Interviewer: What is the target?

Designer: FlbD, a flagellar protein from Bacillaceae, possibly a single domain of it. The binder is an antibody Fv. Every structure and outcome here is computed, and none is measured.

Interviewer: I have the target sequence: MIKVRKLNGKEYYLNALYIESIESNPDTTLTLTNGKKLVVADDEKMLVHSVMNFYRQVNLLKVPQEEVLDSEK

The starting Fv, numbered sequentially along each chain, is: VH: QVQLQQPGAELVRPGASVKLSCKASGYNFENEIYNWFKQRPDQGLEWIGRIVAFDDDTHYNQKFKDKAILTVDRSSSTAYMQLSSLTSEDSAVYYCTRFEHDRETGQLYAYWGQGTSVTVSS VL: DVVMTQTPLSLPVSLGDQASISCRSSQTLLNSFGDTNLHWYLQKPGQSPKLLIYKVSNRASGVPDRFSGSGSGTDFTLKISRVEAEDLGVYFCSQQYSYPITFGGGTKLEIK

Predicted structure:
Amino acid sequence: MIKVRKLNGKEYYLNALYIESIESNPDTTLTLTNGKKLVVADDEKMLVHSVMNFYRQVNLLKVPQEEVLDSEK
Amino acid sequence: QVQLQQPGAELVRPGASVKLSCKASGYNFENEIYNWFKQRPDQGLEWIGRIVAFDDDTHYNQKFKDKAILTVDRSSSTAYMQLSSLTSEDSAVYYCTRFEHDRETGQLYAYWGQGTSVTVSS
Amino acid sequence: DVVMTQTPLSLPVSLGDQASISCRSSQTLLNSFGDTNLHWYLQKPGQSPKLLIYKVSNRASGVPDRFSGSGSGTDFTLKISRVEAEDLGVYFCSQQYSYPITFGGGTKLEIK
């Protein structure tokens, strides 16, 4: 689970495995695997970092540790 | 396949309110984000705001925050914009739109309704 | 607000001519994903706008290759290599880099 924020400041947890895409249009918009679109207040770069870190924690992705802050895919 | 259906025209009196509809077909309405635009011949296109159909989250252009209210009715797959305290400045064509980025191809799709022509006459 | 300045306001042409339309933004449109969210629309009389070019230079689905977009920084150009009758109408540039979404004032492409 990763923590995300709504534009009104309320926080909630999202299963990062269900994120299909992240875009900026200008909202930071998540498209989930079921097709739902969610808008979050989190910075898009920081959100991508959070998702990548989640994948490392659940052993879904092998990425060098020294690149965690700069790895954005 | 994606259609956004808007009524063609609305005639309203000054000071009244009008609620414009945008009925979606051909996809899951509740998964999407709907934008609204105003167009006058002499002033071009203006963005009014957008609504996230899943959780009703709204964002407005500050110019319109006291003029427009965006809502959705998920049971009828319809997005609404209510305009209040109508004046001649509100006479325009109003569009609802949906944007889609195809992640696999990178293609952007823009789906526009046909527009509703609002005429405010005294 | 990001101001979009579009020139010319009117562009009379003969069929078969080249046409060039300029759009300038008051700030960069490059987002953190490396996209420049500058788009071009054509609106024919009595119709809603239709997307022609997205993210500076990418043709939308079904748009002929005589349409091309270019630019960088804050200066962008739409070119039509050989104008046809179906190309007539009003062209808008638009940014989706920041709210509010804003448009240029439009360029009317019309026959001399």

Where does it sit?

Designer: Across strands, loops and part of a helix. The heavy chain meets the target's Leu7, Asp27 and the stretch from Gly35 to Val39. The light chain covers the target's Ile22 to Asp27 and its helical Glu44, Lys45 and Val48.

Interviewer: Take heavy-chain Asp57 to Met and Phe99 to Tyr. Asp57 lies against target Leu7, and Phe99 has a backbone hydrogen bond with target Lys37.

Designer: The pair is a predicted gain and becomes the running best. Met57 reaches target Leu7 and Asn8, while Tyr99 only grazes Asn25. Light-chain His39 and Gln96 gain hydrogen bonds to that asparagine, though bonds to target Lys37 are lost. Methionine probably suits a leucine neighbor better than a carboxylate does, but neither mutation is isolated.

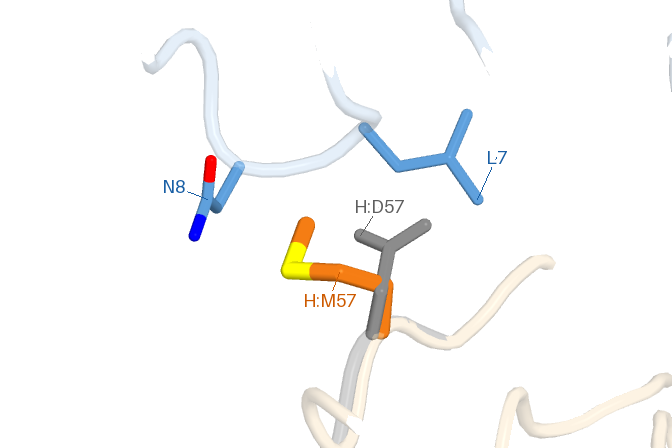
Heavy-chain Asp57 to Met beside target Leu7 and Asn8, with the old side chain gray, the new one orange and target residues blue. These views use one predicted model apiece and draw its polar contacts as dashes; some don't hold up in repeat predictions, and the text doesn't count them.

Interviewer: What about heavy-chain Arg50 to Asn with light-chain Phe33 to Tyr? Arg50 forms a salt bridge with target Asp27, and Phe33 rests on target Ile22, Ser24, Thr28, Glu44 and Val48.

Designer: That is a large predicted loss. The model cannot place the variant reliably, so any reason is inference. Asparagine may be too short to replace arginine's contact.

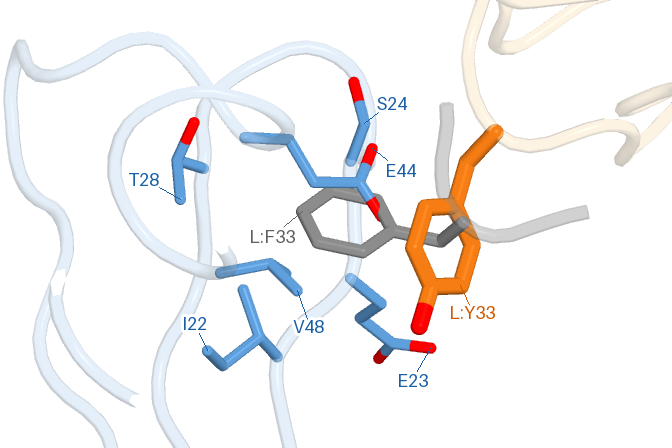
Light-chain Phe33 to Tyr, with target Ile22, Ser24, Glu44 and Val48.

Interviewer: Light-chain Asn37 hydrogen-bonds to the backbone of target Ser24. Light-chain Tyr99 covers target Pro26 and Asp27, hydrogen-bonding to the latter. Suppose Asn37 goes to Asp and Tyr99 to Leu.

Designer: The variant is a much poorer predicted binder, with no dependable structure. Aspartate lacks asparagine's hydrogen-bond donor and brings negative charge toward an acidic stretch, which could contribute.

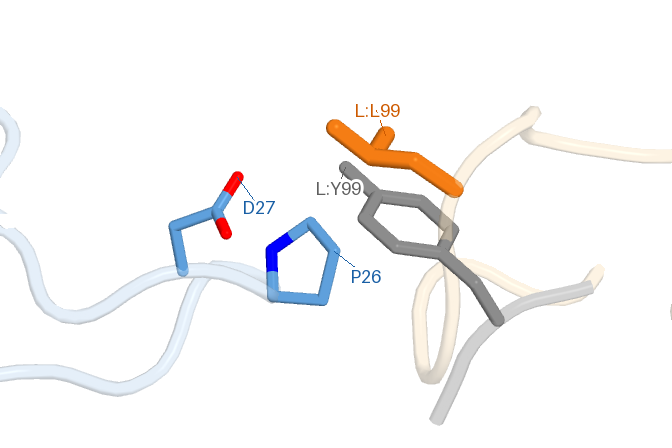
Light-chain Tyr99 to Leu, with target Pro26 and Asp27.

Interviewer: And heavy-chain Met57 to Glu, giving up its packing on target Leu7 and Asn8, with that same light-chain Tyr99 to Ser?

Designer: They are predicted to be deleterious, and the placement is uncertain. Glutamate would put a carboxylate back beside the leucine, a plausible cost.

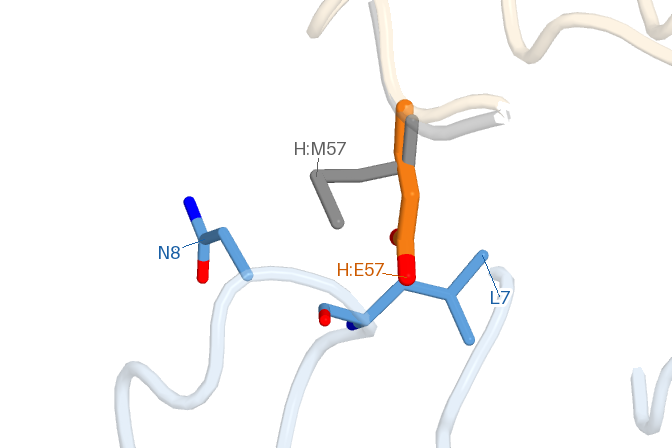
Heavy-chain Met57 to Glu, with target Leu7 and Asn8.

Interviewer: Consider heavy-chain Ile33 to Gln and light-chain Tyr97 to Trp. Ile33 sits against target Asp27 and Val39, while Tyr97 just brushes Pro26.

Designer: The predicted loss is large, and no reliable complex emerges. Glutamine may suit the valine poorly, or tryptophan may crowd the light-chain loop.

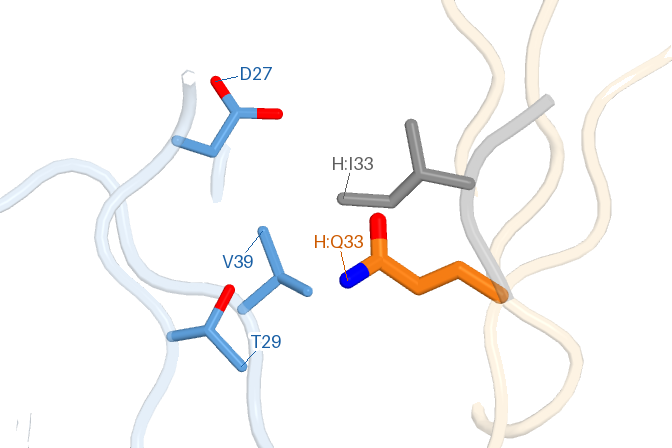
Heavy-chain Ile33 to Gln, with target Asp27, Thr29 and Val39.

Interviewer: How about heavy-chain Tyr99 back to Phe, with light-chain Ser98 to Gln and Tyr99 to Ser? The first two only skim target Asn25 and Pro26, respectively, while light-chain Tyr99 holds Pro26 and Asp27.

Designer: This is a poorer predicted binder. With several mutations and no trustworthy structure, the cause is unclear.

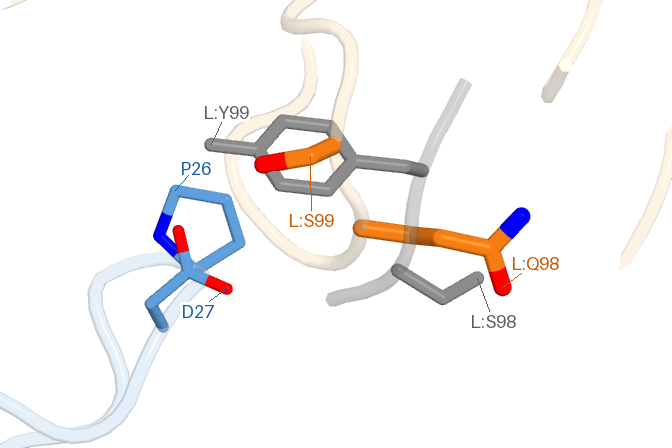
Light-chain Tyr99 to Ser and Ser98 to Gln, with target Pro26 and Asp27.

Interviewer: Now heavy-chain Arg50 to His and light-chain Phe33 to Ser, replacing the salt bridge to target Asp27 and the ring between target Ile22 and Val48.

Designer: A predicted loss, with the Fv's position unresolved. Histidine is shorter than arginine and mostly uncharged, so it may engage Asp27 poorly.

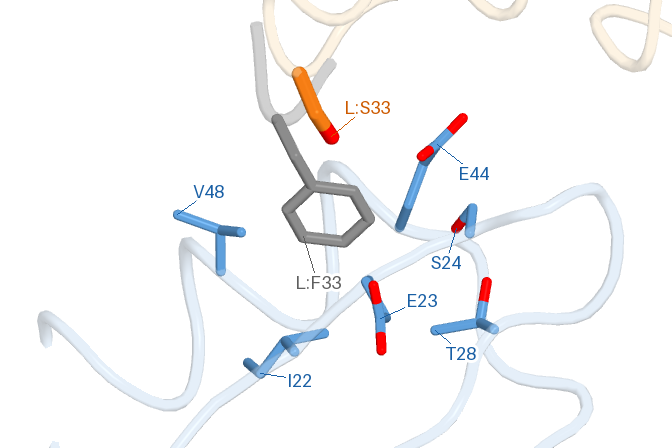
Light-chain Phe33 to Ser, with target Ile22, Ser24, Glu44 and Val48.

Interviewer: What if that light-chain Phe33 goes to His, and light-chain Gln96 to Met? Gln96 hydrogen-bonds to target Asn25 and lies against it and Pro26.

Designer: The combination is predicted to be deleterious and yields no reliable arrangement. Methionine cannot make glutamine's hydrogen bonds and perhaps offers little in exchange.

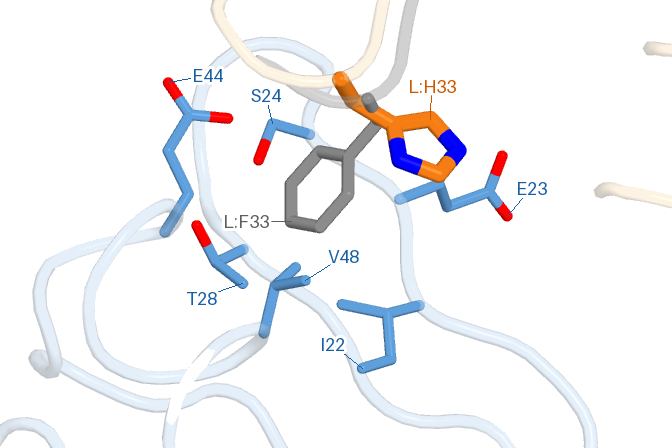
Light-chain Phe33 to His, with target Ile22, Ser24, Glu44 and Val48.

Interviewer: Light-chain Asn31 is now only lightly in contact with target Ser24 and Glu44, as light-chain Tyr97 is with Pro26. What do Asn31 to Thr and Tyr97 to His do?

Designer: They give a predicted loss and an uncertain complex. Such faint contacts don't explain it, though these residues might support their loops' shapes.

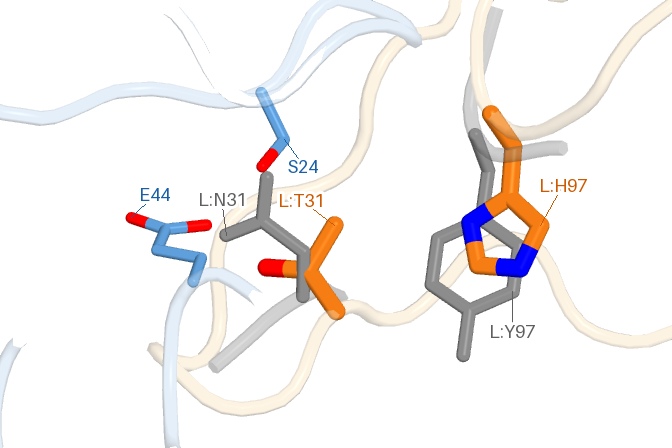
Light-chain Tyr97 to His and Asn31 to Thr, with target Ser24 and Glu44.

Interviewer: Take heavy-chain Met57 to Tyr, with light-chain Phe33 to Met and Tyr99 to Ala. The old residues cover, respectively, the target's Leu7 loop, its Ile22 and Val48 patch, and its Pro26 and Asp27.

Designer: Together they are predicted to be neutral, so the running best stays. Tyr57 keeps target Leu7, Met33 shifts toward Glu44 and Lys45, and Ala99 hardly reaches Pro26. Heavy-chain Asn31 and Ile33 regain target Lys37, perhaps compensating. Neither light-chain ring appears indispensable.

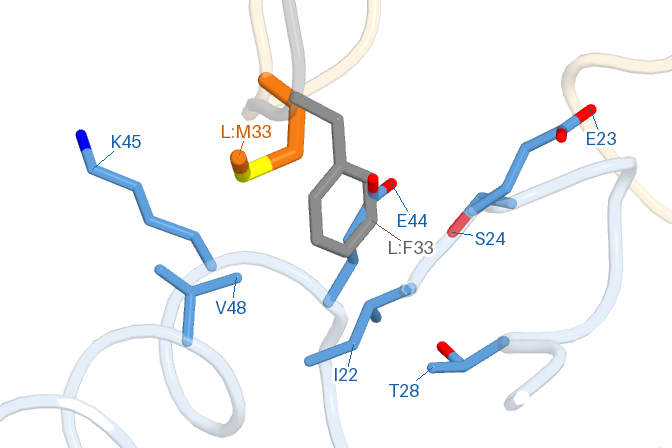
Light-chain Phe33 to Met, with target Ile22, Glu44, Lys45 and Val48.

Interviewer: What about heavy-chain Ile33 to His, beside target Asp27 and Val39, plus light-chain Ser98 to Phe, where serine grazes Pro26?

Designer: The result is a far poorer predicted binder that the model cannot place with confidence. Both polar replacements for Ile33 accompany large losses, suggesting a hydrophobic preference, but both also come with a bulkier light-chain residue.

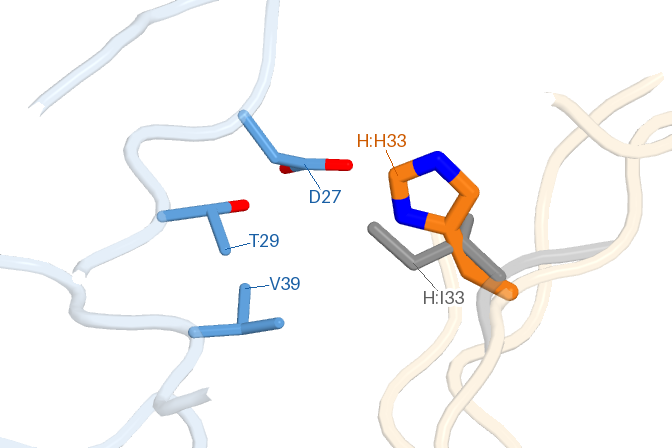
Heavy-chain Ile33 to His, with target Asp27, Thr29 and Val39.

Interviewer: And heavy-chain Asp55 to Thr with heavy-chain Tyr99 to Asp? The old residues make only glancing contact, with target Leu7 and Asn25 respectively.

Designer: That brings a predicted loss, without a dependable structure. The contacts leave it unexplained.

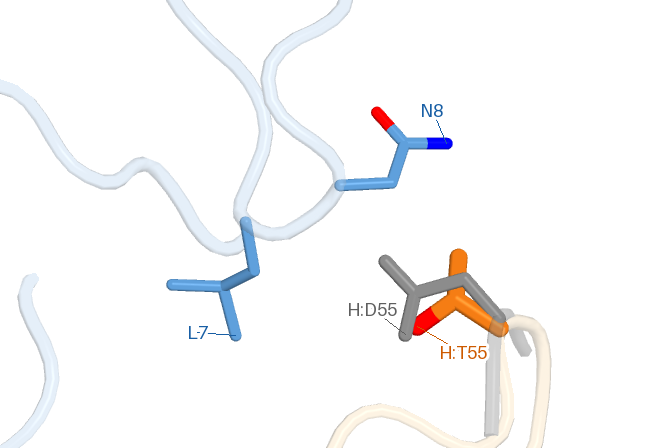
Heavy-chain Asp55 to Thr, with target Leu7 and Asn8.

Interviewer: Consider heavy-chain Arg50 to Tyr and light-chain Gln96 to Trp, replacing the salt bridge to target Asp27 and hydrogen bonds to target Asn25.

Designer: This is a large predicted gain and the new running best. Tyr50 hydrogen-bonds to Asp27 and lays its ring against target Leu7 and Val39, while Trp96 only brushes Asn25 and Pro26. Heavy-chain contacts with target Lys37 and Leu38 return. Tyrosine plausibly serves both polar and hydrophobic neighbors, with a reach asparagine and histidine lack, though tryptophan may share the credit.

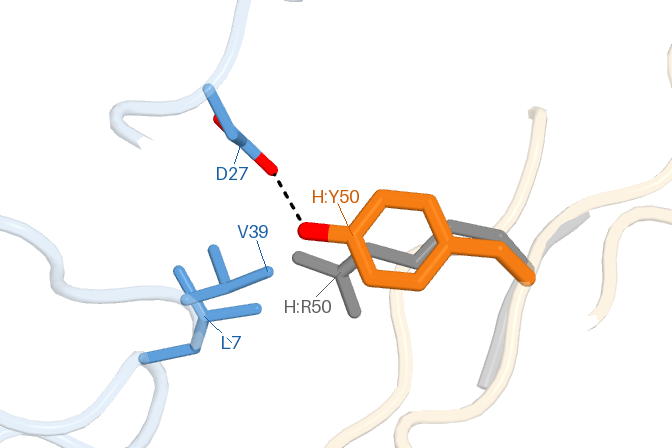
Heavy-chain Arg50 to Tyr, with target Leu7, Asp27 and Val39.

Interviewer: From there, what of heavy-chain Thr58 to Ile and light-chain Phe33 to Pro? Thr58 skims target Leu7, and Phe33 now rests on target Ile22, Glu23, Glu44 and Val48.

Designer: The predicted effect is neutral, and neither is kept. Ile58 still skims Leu7, while Pro33 makes no lasting contact. Heavy-chain His101 and light-chain Ser32 lose hydrogen bonds, but light-chain Lys55 gains a salt bridge to target Glu23, possibly offsetting the losses.

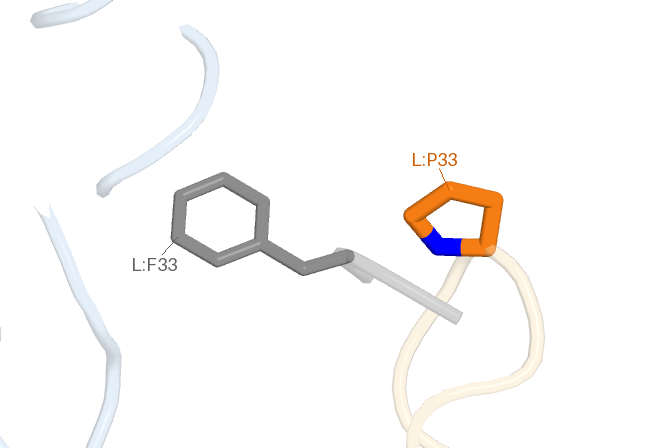
Light-chain Phe33 to Pro, with no target residue near enough to be drawn.

Interviewer: Suppose heavy-chain Asp55 goes to Asn and light-chain Tyr99 to Asn. Asp55 now grazes target Lys6 and Leu38. Tyr99 covers target Pro26 and Asp27, hydrogen-bonding to Asp27 and the Asn25 backbone.

Designer: It is about as good a predicted binder, so the running best stands. Asn55 brushes Leu38, and Asn99 keeps the Pro26 contact and an Asp27 hydrogen bond. A small amide apparently covers much of the tyrosine's role.

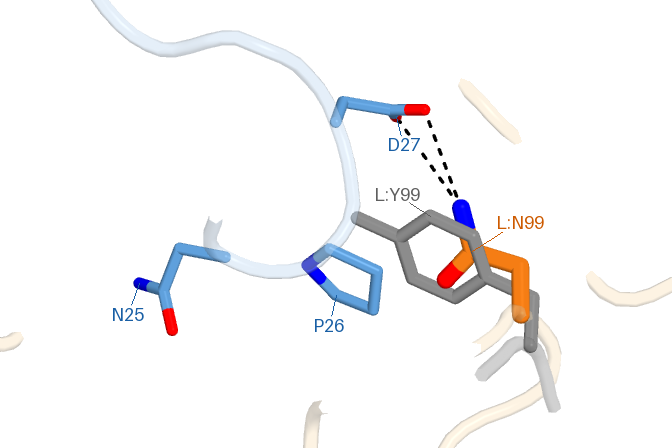
Light-chain Tyr99 to Asn, with target Asn25, Pro26 and Asp27.

Interviewer: What about heavy-chain Asn31 to Asp and light-chain Trp96 to His? Asn31 lies on target Gly35 and Lys36 and pairs backbone to backbone with Lys37. Trp96 lightly meets target Asn25 and Pro26.

Designer: They are predicted to be strongly deleterious. Yet Asp31 keeps those contacts and adds a salt bridge to Lys36, and His96 grazes the same residues. Light-chain Tyr99 loses a hydrogen bond to target Asp27, and heavy-chain Arg103 loses one to Thr33. Tryptophan's bulk may support the surrounding loops, but the contacts don't settle this.

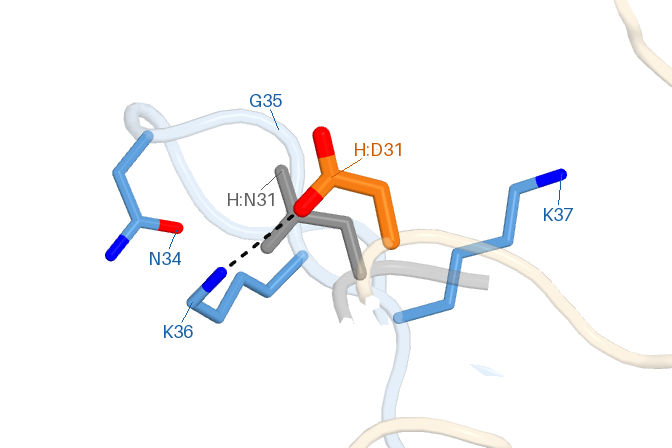
Heavy-chain Asn31 to Asp, with target Gly35, Lys36 and Lys37.

Interviewer: Take heavy-chain His101 to Arg, with light-chain Ser32 to Trp and Phe33 to Asp. His101 hydrogen-bonds to target Glu23. Ser32 hydrogen-bonds to target Glu44 and touches Lys45, and Phe33 still spans Ile22, Glu23, Glu44 and Val48.

Designer: The variant is a better predicted binder and becomes the running best. Arg101 and light-chain Lys55 both form salt bridges with Glu23. Trp32 lies along the helix at Glu44, Lys45 and Val48, seemingly taking over from the lost ring. Asp33 sits near the like-charged Glu44, so it may be tolerated rather than helpful.

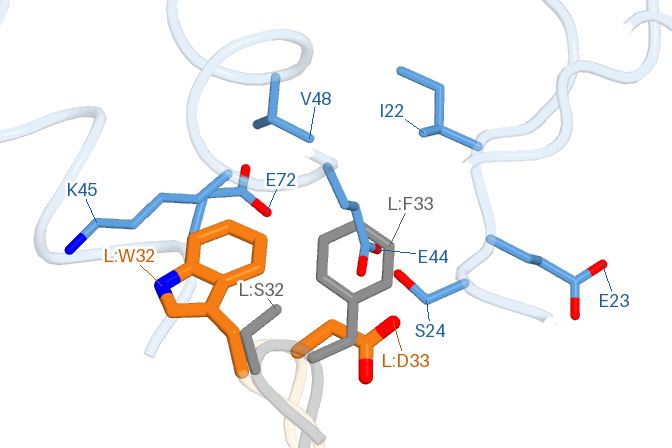
Light-chain Phe33 to Asp and Ser32 to Trp, with target Glu44, Lys45 and Val48.

Interviewer: And heavy-chain Tyr99 to Glu with light-chain Tyr99 to Ala? The former brushes target Lys37, while the latter packs and hydrogen-bonds along target Asn25 to Asp27.

Designer: These are predicted to be beneficial and are kept. Glu99 hydrogen-bonds to Asn25 and makes a backbone hydrogen bond with Lys37, while Ala99 scarcely meets Pro26. Heavy-chain Asn31 adds a hydrogen bond to target Lys36. Glutamate may reach a partner that the shorter aspartate could not, although the background differs too.

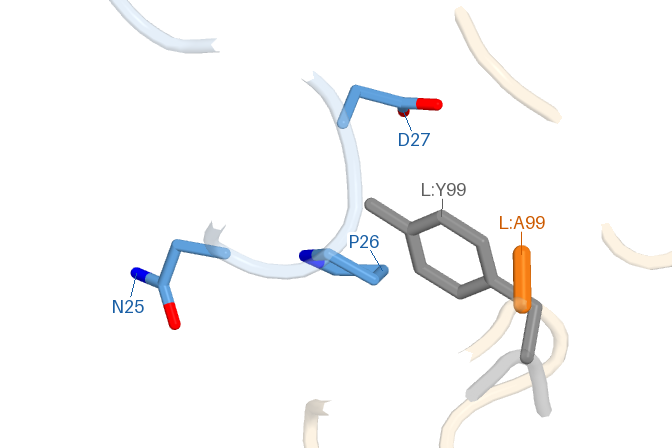
Light-chain Tyr99 to Ala, with target Asn25, Pro26 and Asp27.

Interviewer: Which design is best overall?

Designer: That variant, a large predicted gain over the start, with a confidently modelled interface. It carries heavy-chain Tyr50, Met57, Glu99 and Arg101, and light-chain Trp32, Asp33, Trp96 and Ala99.

Its sequence is: VH: QVQLQQPGAELVRPGASVKLSCKASGYNFENEIYNWFKQRPDQGLEWIGYIVAFDDMTHYNQKFKDKAILTVDRSSSTAYMQLSSLTSEDSAVYYCTREERDRETGQLYAYWGQGTSVTVSS VL: DVVMTQTPLSLPVSLGDQASISCRSSQTLLNWDGDTNLHWYLQKPGQSPKLLIYKVSNRASGVPDRFSGSGSGTDFTLKISRVEAEDLGVYFCSQWYSAPITFGGGTKLEIK

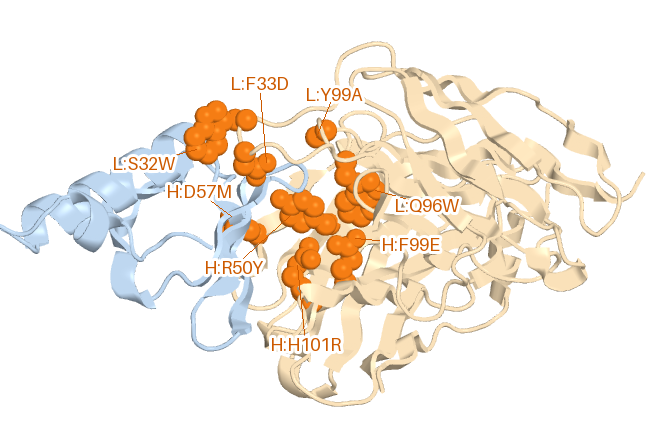
The final complex, with the target pale blue, the binder pale orange and side chains that differ from the start as orange spheres.

Interviewer: So what does this target want?

Designer: The predictions favor hydrophobic cover for target Leu7, Leu38 and Val39, from heavy-chain Tyr50, Val52, Phe54 and Met57, with Tyr50 also hydrogen-bonding to Asp27. They favor positive partners for target Glu20 and Glu23: heavy-chain Arg103 and Arg101, and light-chain Lys55. Heavy-chain Asn31, Glu32 and Ile33 hold target Lys37 by backbone pairing, a salt bridge and packing. Target Asn25 takes a hydrogen bond from heavy-chain Glu99 and packing from light-chain Trp96, and the helix takes a broad aromatic, light-chain Trp32. Light-chain positions 33 and 99 tolerate varied residues in some combinations.

The predictions argue against shorter polar residues at heavy-chain 50, polar ones at heavy-chain 33, acids at heavy-chain 57 or light-chain 37, and replacing light-chain Tyr97 or Trp96. Each warning rests on combined mutations, so none is established for a single position.